Engineer: The target is a NUDIX hydrolase from Propionibacteriales.

Target sequence: MAADCLFTDQAGRLLVLDPPYKPTWDLPGGAVEQDESPRRAAQREVEEEIGLVVEPGALLAVDWVPQFGDFTEVVAFIFDGGVLTPSEIDRIALDPTEASAIRFVQLAEAEQLLDSNQYARVAAALDSLALSTTAYLENGSAPL

Starting minibinder: MSAPEWYAFLPVRRRQKQLKREHPDIDMHEFLEAINRLMREGGPQSKAEAERLVAELEEKARQ

A model of the two together, with the target as the first chain:
């Protein structure tokens, strides 16, 4: 399982991170550990990666990602991280092994930065946020 | 689309993060560059190579 938080600024732009270990950008988040809920994993990963202690809000999306080759299936969760204030943004402290930079971007710009599967999940999560719903996805797409 | 390459690295990412917690001062610079290059280039051996890279990093941590 993997768990991320979707953060926006007061202009509604998405927070994305530039990881040193891959060419594409990500949301704050990571792998769920043993005996850890996805919600607690998202909270822990956010603190590790950007130095903020947050209480994750509503579940915005859950995405079942099928097994490929020798790699197991993954269930990915996106929680509402909330709207960051300027003071919270000023307190962001990056772990350089997790992120070299951050950006606040519009969704159209995020399409150029994220992997296409991650982009599809984030786009669905933004729709869920606006509608106060939760999206169920399979490999980045709603089955119904 | 690179979805399959994404899954190749999730177990490696878990091991890398566990190692960082156990060894907060470990120098990961060469590992991170090698993994990034592997993610850009891809290929059928990417899983096996990523696993070798993190195993090498784990070995360094024990020394």
């Amino acid at each position: 399982m993997a768990a991320d938080c979707l953060f926006t600024d007061q202009a509604g732009r998405l927070l994305v991170l530039d990881p040193p270990y891959k060419p594409t950008w990500d949301l704050p988040g990571g792998a769920v550990e043993q005996d850890e809920s996805p919600r607690r994993a998202a909270q822990r990963e956010v603190e590790e990666e950007i130095g903020l202690v947050v209480e994750p809000g509503a579940l915005l999306a859950v995405d079942w990602v099928p097994q490929f080759g020798d790699f197991t299936e993954v269930v990915a969760f996106i929680f509402d991280g909330g709207v960051l204030t300027p003071s919270e943004i000023d307190r962001i402290a990056l772990d350089p092994t997790e992120a070299s930079a951050i950006r606040f971007v519009q969704l159209a710009e995020a399409e150029q930065l994220l992997d296409s599967n991650q982009y599809a999940r984030v786009a669905a999560a933004l729709d869920s946020l606006a509608l106060s719903t939760t999206a169920y996805l399979e490999n980045g797409s709603a089955p119904l | 689309m690179s979805a399959p390459e994404w899954y190749a690295f999730l177990p490696v990412r878990r091991r890398q993060k566990q190692l960082k917690r156990e060894h907060p001062d470990i120098d990961m610079h060469e590992f991170l560059e090698a993994i990034n290059r592997l993610m850009r280039e891809g290929g059928p051996q990417s899983k096996a190579e990523a696993e070798r890279l993190v195993a090498e990093l784990e070995e360094k941590a024990r020394q």

Analyst: All structures and binding effects here are computed estimates, untested by experiment.

Engineer: The first round makes L32Y and N36Y in the binder's second helix. L32 rests against target P20, Y21 and T97, while N36 hydrogen-bonds to the target backbone at P20 and K22. What happens?

Analyst: The pair is predicted to weaken binding, so the starting design remains the incumbent. No reliable pose emerges. Two aromatic rings may crowd this surface, and the asparagine's hydrogen bonds are probably lost.

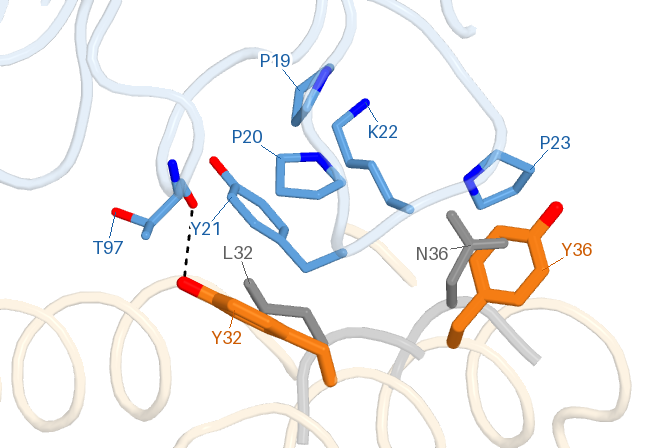
L32Y and N36Y near target P20, Y21, K22 and T97, with old side chains gray, new ones orange and target residues blue. Each close-up shows one of several predicted models, with close polar atoms joined by dashes; the text counts only contacts that most of the models share.

Engineer: What about F9L and M28A? Binder F9 only grazes target F71, and M28 touches target T97.

Analyst: The calculation favors them, and both are kept. The pose shifts, L9 meets target Y21, and A28 still reaches T97. Smaller side chains may let the helices settle closer, though neither mutation can be credited alone.

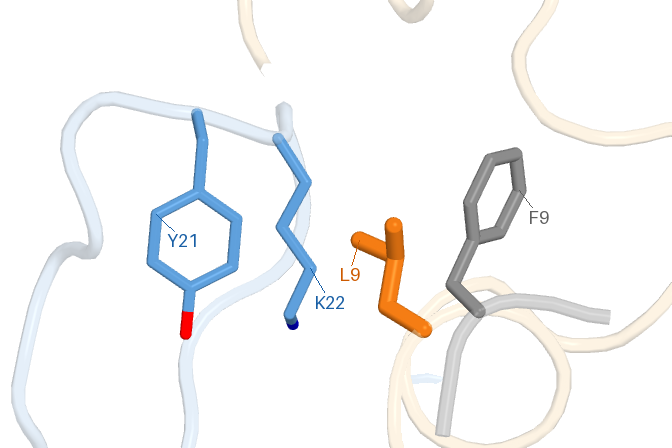
F9L beside target Y21 and K22.

Engineer: Next come K17D, R21K, L32P and S46D. K17 forms salt bridges with target E45, E49 and E98, and R21 with target E33 and E48. L32 lies against target P20, Y21 and T97, and S46 skims target D70 and F71.

Analyst: This set is strongly disfavored by the calculation and has no dependable pose. Aspartate likely repels the glutamate cluster, and proline may disrupt the second helix.

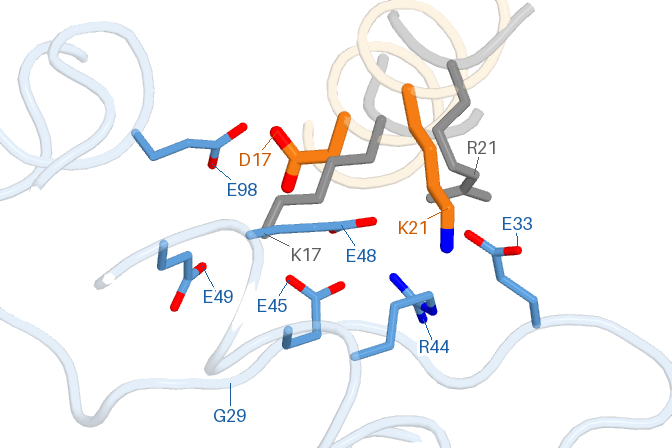
K17D and R21K laid onto the earlier pose, near target E33, E45, E48, E49 and E98.

Engineer: And P4A alone? That proline, early in the first helix, hardly reaches target D115.

Analyst: It is predicted to strengthen binding and joins the incumbent. A4 sits against target F68, while binder Y7 gains target P66 and binder R14 gains target E33. Alanine may allow a more regular helical turn beside the aromatic ring.

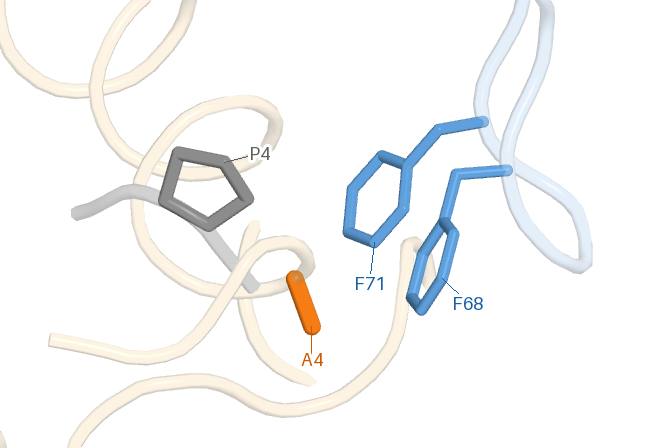
P4A near target F68 and F71, with the old binder laid onto the new pose.

Engineer: How do A4G, Y7F, R14S and K17R fare? A4 touches target F68, and Y7 nestles among target V65, F68, F71 and V74, hydrogen-bonding to P66's backbone. R14 contacts target A31 and E33, and K17 the glutamates.

Analyst: They are far inferior by the score, with no trustworthy placement. Phenylalanine lacks tyrosine's hydrogen-bonding hydroxyl, glycine loosens helices, and serine has little reach, so several causes are plausible.

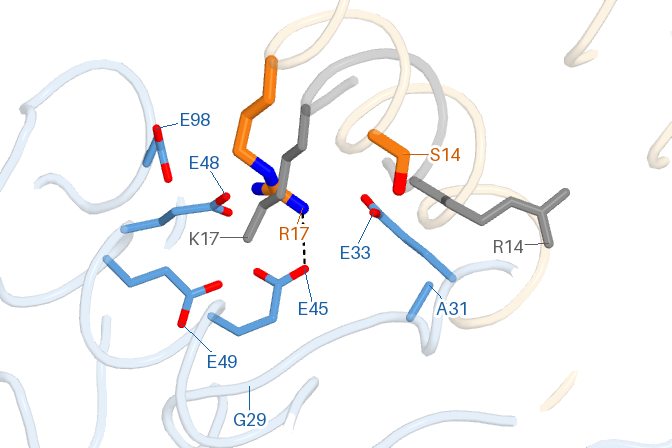
K17R and R14S near target A31, E33, E45, E49 and E98.

Engineer: What does L32V do, given the leucine's contacts with target P20, Y21 and T97?

Analyst: It is predicted to be deleterious and is dropped. Valine keeps P20 and T97 but loses Y21, presumably because it is shorter, which may matter in this background.

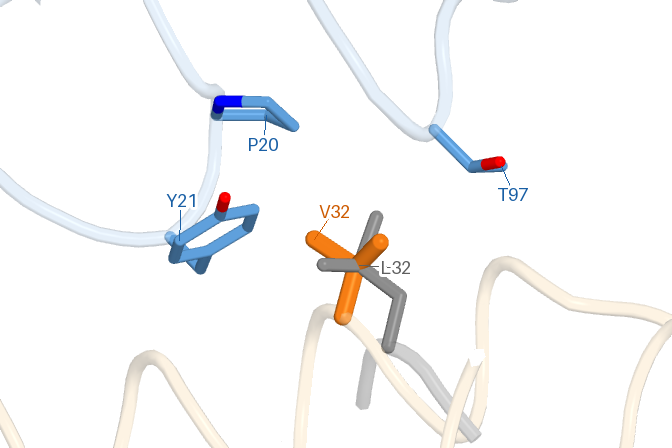
L32V beside target P20, Y21 and T97.

Engineer: Suppose L32V comes with M1V, L10D and R13M. M1 touches target K22, L10 touches target V74, and R13 hydrogen-bonds to target Y21 and pairs with target E98.

Analyst: The calculation disfavors that variant. In a different pose, V1 meets target F68, D10 has no stable partner, M13 retains only nonpolar contact with Y21, and V32 only T97. Putting a charge beside V74 and removing arginine's polar bonds could both hurt.

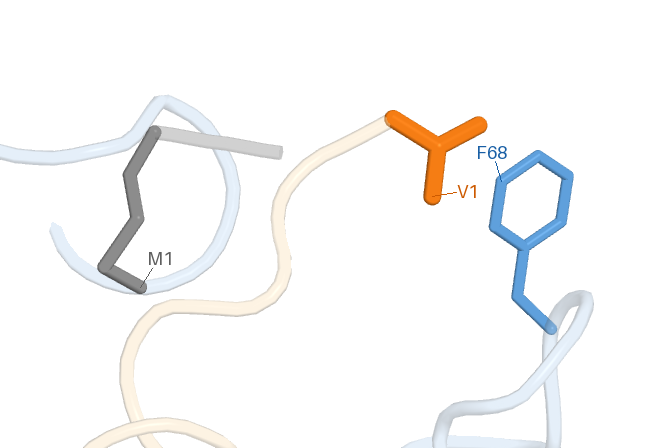
M1V near target F68, with the old binder laid onto the new pose.

Engineer: And L32V with S46T, where the loop serine brushes target D70 and F71?

Analyst: By the score, it is inferior to the incumbent. T46 remains marginal and V32 touches only target T97, so threonine apparently cannot offset the lost packing.

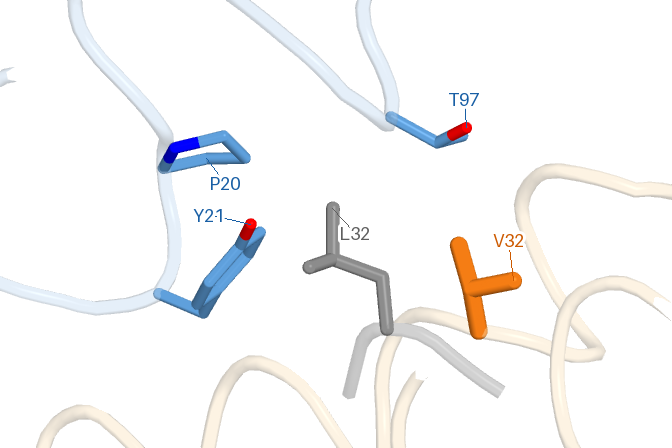
L32V with target P20, Y21 and T97.

Engineer: Now take A4P, A8G, L9F and H29Y. The existing residues contact target F68, F71, Y21 and T97, respectively.

Analyst: Together they are predicted to weaken binding greatly. Y29 keeps T97, but P4 merely grazes target D115, G8 scarcely reaches F71, and F9 has no consistent partner. The first helix seems to lose much of its hold on the target's aromatic rings.

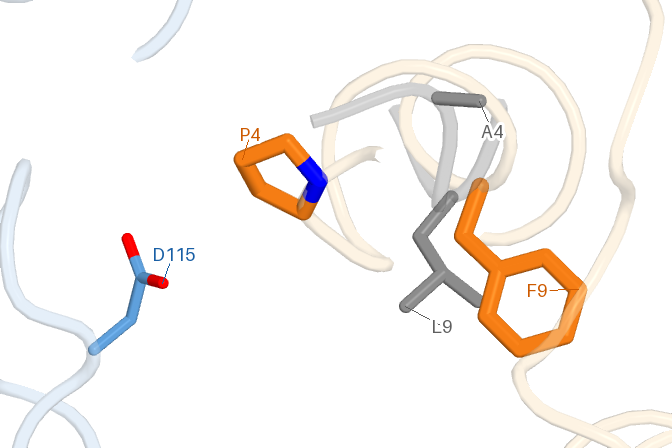
A4P and L9F with target D115, the old binder laid onto the new pose.

Engineer: What about R13I, at the arginine linking target Y21 and E98?

Analyst: That mutation is predicted to be highly deleterious. No reliable pose remains. Isoleucine can supply neither the hydrogen bond nor the salt bridge, suggesting that R13 anchors the interface.

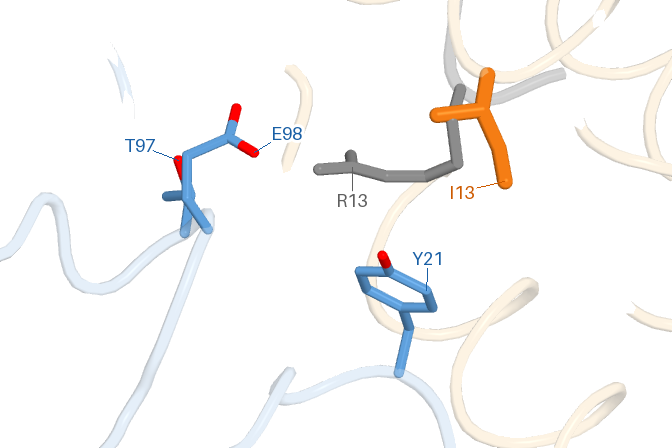
R13I laid onto the earlier pose, near target Y21, T97 and E98.

Engineer: This round combines A4M, K20E, A28I and M39G. A4 touches target F68, K20 pairs with target D95 and E98, A28 meets target T97, and M39 skims target Y21 and K22.

Analyst: The calculation heavily disfavors it, and its placement is uncertain. Glutamate would face two target acids, while the larger residues at 4 and 28 may not fit.

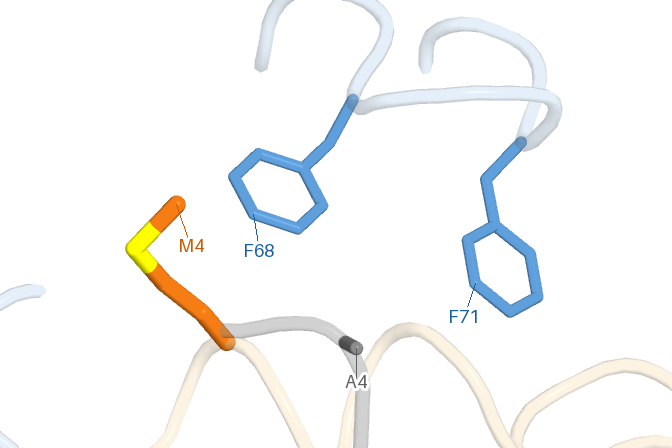
A4M laid onto the earlier pose, near target F68 and F71.

Engineer: And L32Y by itself, where leucine contacts target P20, Y21 and T97?

Analyst: It is far inferior by the score. Tyrosine only brushes T97, and binder L9 loses target Y21. The ring is probably too bulky for this spot.

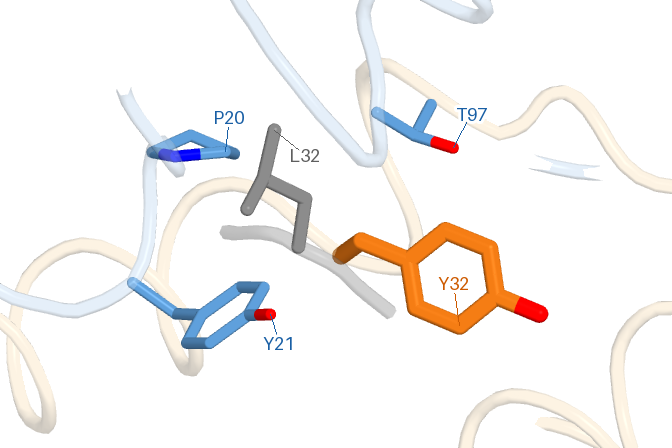
L32Y beside target P20, Y21 and T97.

Engineer: Next are A4P, L10K, H29N and L32W. A4 contacts target F68, L10 target V74, and H29 target T97, which L32 also touches.

Analyst: Binding is predicted to weaken sharply, with no dependable pose. Tryptophan may crowd the site, lysine puts charge against a nonpolar residue, and proline reverses an earlier gain.

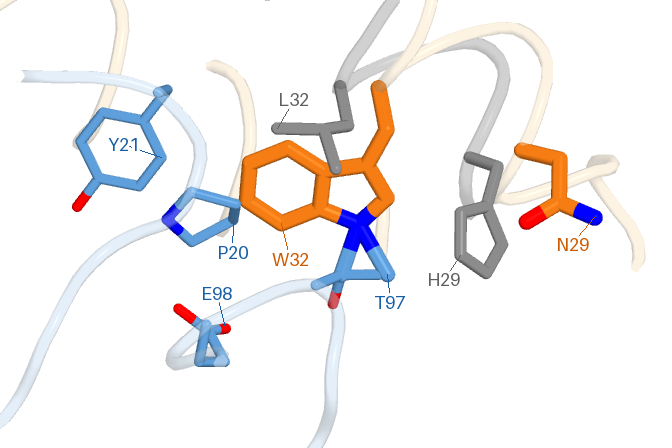
L32W and H29N near target P20, Y21, T97 and E98.

Engineer: How does A3I fare? That alanine also lies against target F68.

Analyst: The calculation disfavors it, so alanine stays. Isoleucine still touches F68, and the contacts do not explain the decline.

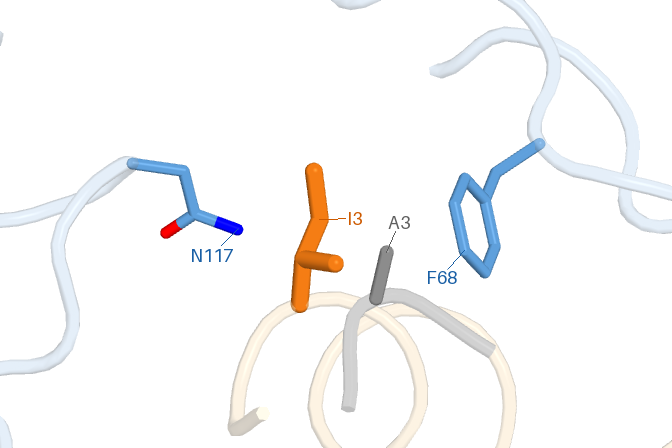
A3I near target F68 and N117.

Engineer: Consider E5Q, L32V, S46T and Q63R. Binder E5 and Q63 have no stable target partners, L32 contacts target P20, Y21 and T97, and S46 grazes target D70 and F71.

Analyst: This combination is superior by the score and becomes the incumbent. V32 touches P20 and T97, T46 stays marginal, and binder N36 regains its hydrogen bond to the P20 backbone. Since L32V with S46T is disfavored, E5Q, Q63R or both appear to make the difference. Neither makes steady contact, but their more positive net charge may suit this acidic site.

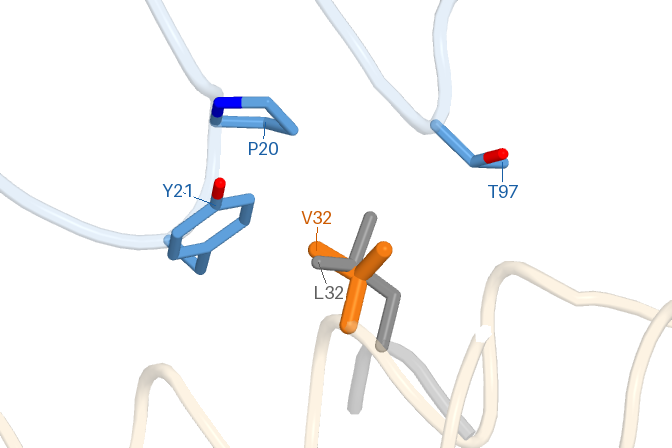
L32V next to target P20, Y21 and T97.

Engineer: What if A4P, L9F, A28M and T46S restore the starting residues? A4 touches target F68, L9 target Y21 and K22, and A28 target T97, while T46 skims target D70 and F71.

Analyst: The reversal is predicted to be severely deleterious and is discarded. No credible pose emerges, consistent with the earlier gains at 4, 9 and 28 still mattering collectively.

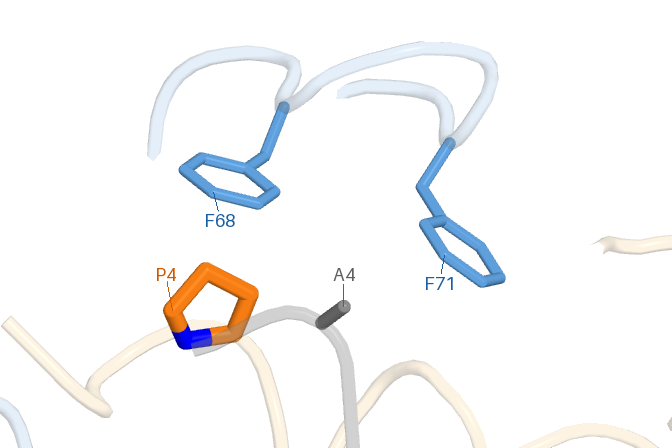
A4P laid onto the earlier pose, near target F68 and F71.

Engineer: And P11R? This proline sits within the first helix without steady target contact.

Analyst: It is strongly disfavored by the calculation. Arginine finds no partner either. Binder L10 gains target A2 and A31, while binder Y7 loses target P66 and Q67, so the helix may sit differently.

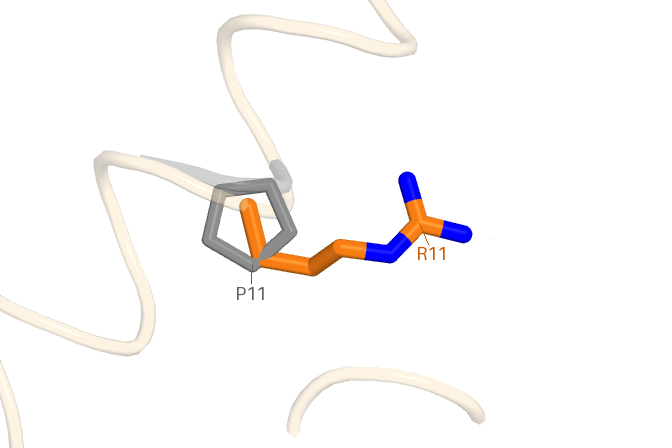
P11R, with no target residue close enough to draw.

Engineer: What about P11R with D25N and I26V in the loop after the first helix, and K60I in the third? None of the old residues consistently touches the target.

Analyst: The set is predicted to be beneficial and is kept. The new residues make no steady contact either. Binder L10 again gains target A2 and A31, but Y7 loses only target Q67. The accompanying mutations may help the fold accommodate R11, though the contacts leave the reversal largely unexplained.

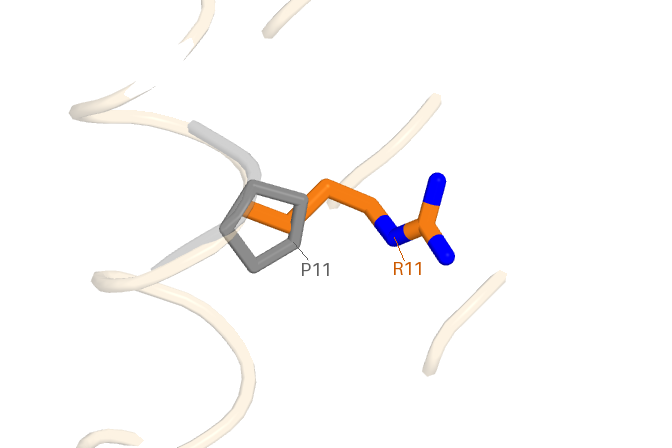
P11R, shown without target residues because none is nearby.

Engineer: Which design is best overall?

Analyst: This incumbent, far superior to the start by the score, carries P4A, E5Q, F9L, P11R, D25N, I26V, M28A, L32V, S46T, K60I and Q63R.

Its sequence: MSAAQWYALLRVRRRQKQLKREHPNVDAHEFVEAINRLMREGGPQTKAEAERLVAELEEIARR

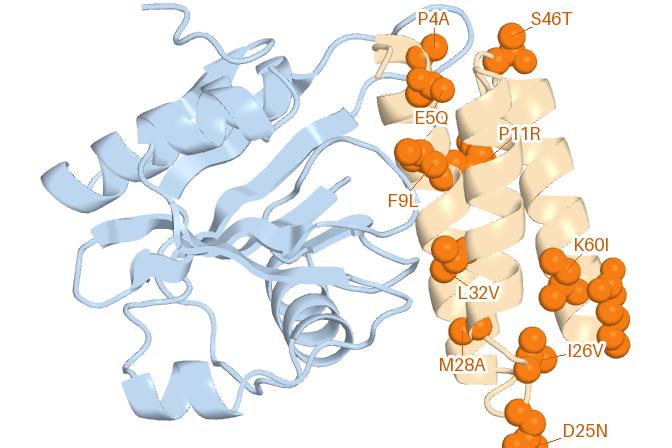
The final complex, with the target pale blue, the binder pale orange and side chains that differ from the start as orange spheres.

Engineer: What does this target want from a binder?

Analyst: The predictions favor a first helix with a nonpolar stretch followed by a basic one. Alanines at binder 3, 4 and 8 fit against target F68 and F71. Binder W6, Y7 and L10 cover the patch around target V65 and V74, and L9 meets target Y21. Binder R13 links target Y21 and E98, while K17, K20 and R21 pair with the target's acids. On the second helix, the favored design has a small residue at 28, a modest aliphatic one at 32, and N36 bonding to the target backbone.

The calculations argue against isoleucine at 3 or 13, proline at 4 and aromatics at 32. Charges at 10 and acids at 17 or 20 also look unfavorable, though they appear only in combinations. V32 and R11 are favored only alongside particular other mutations, so neither should be copied alone.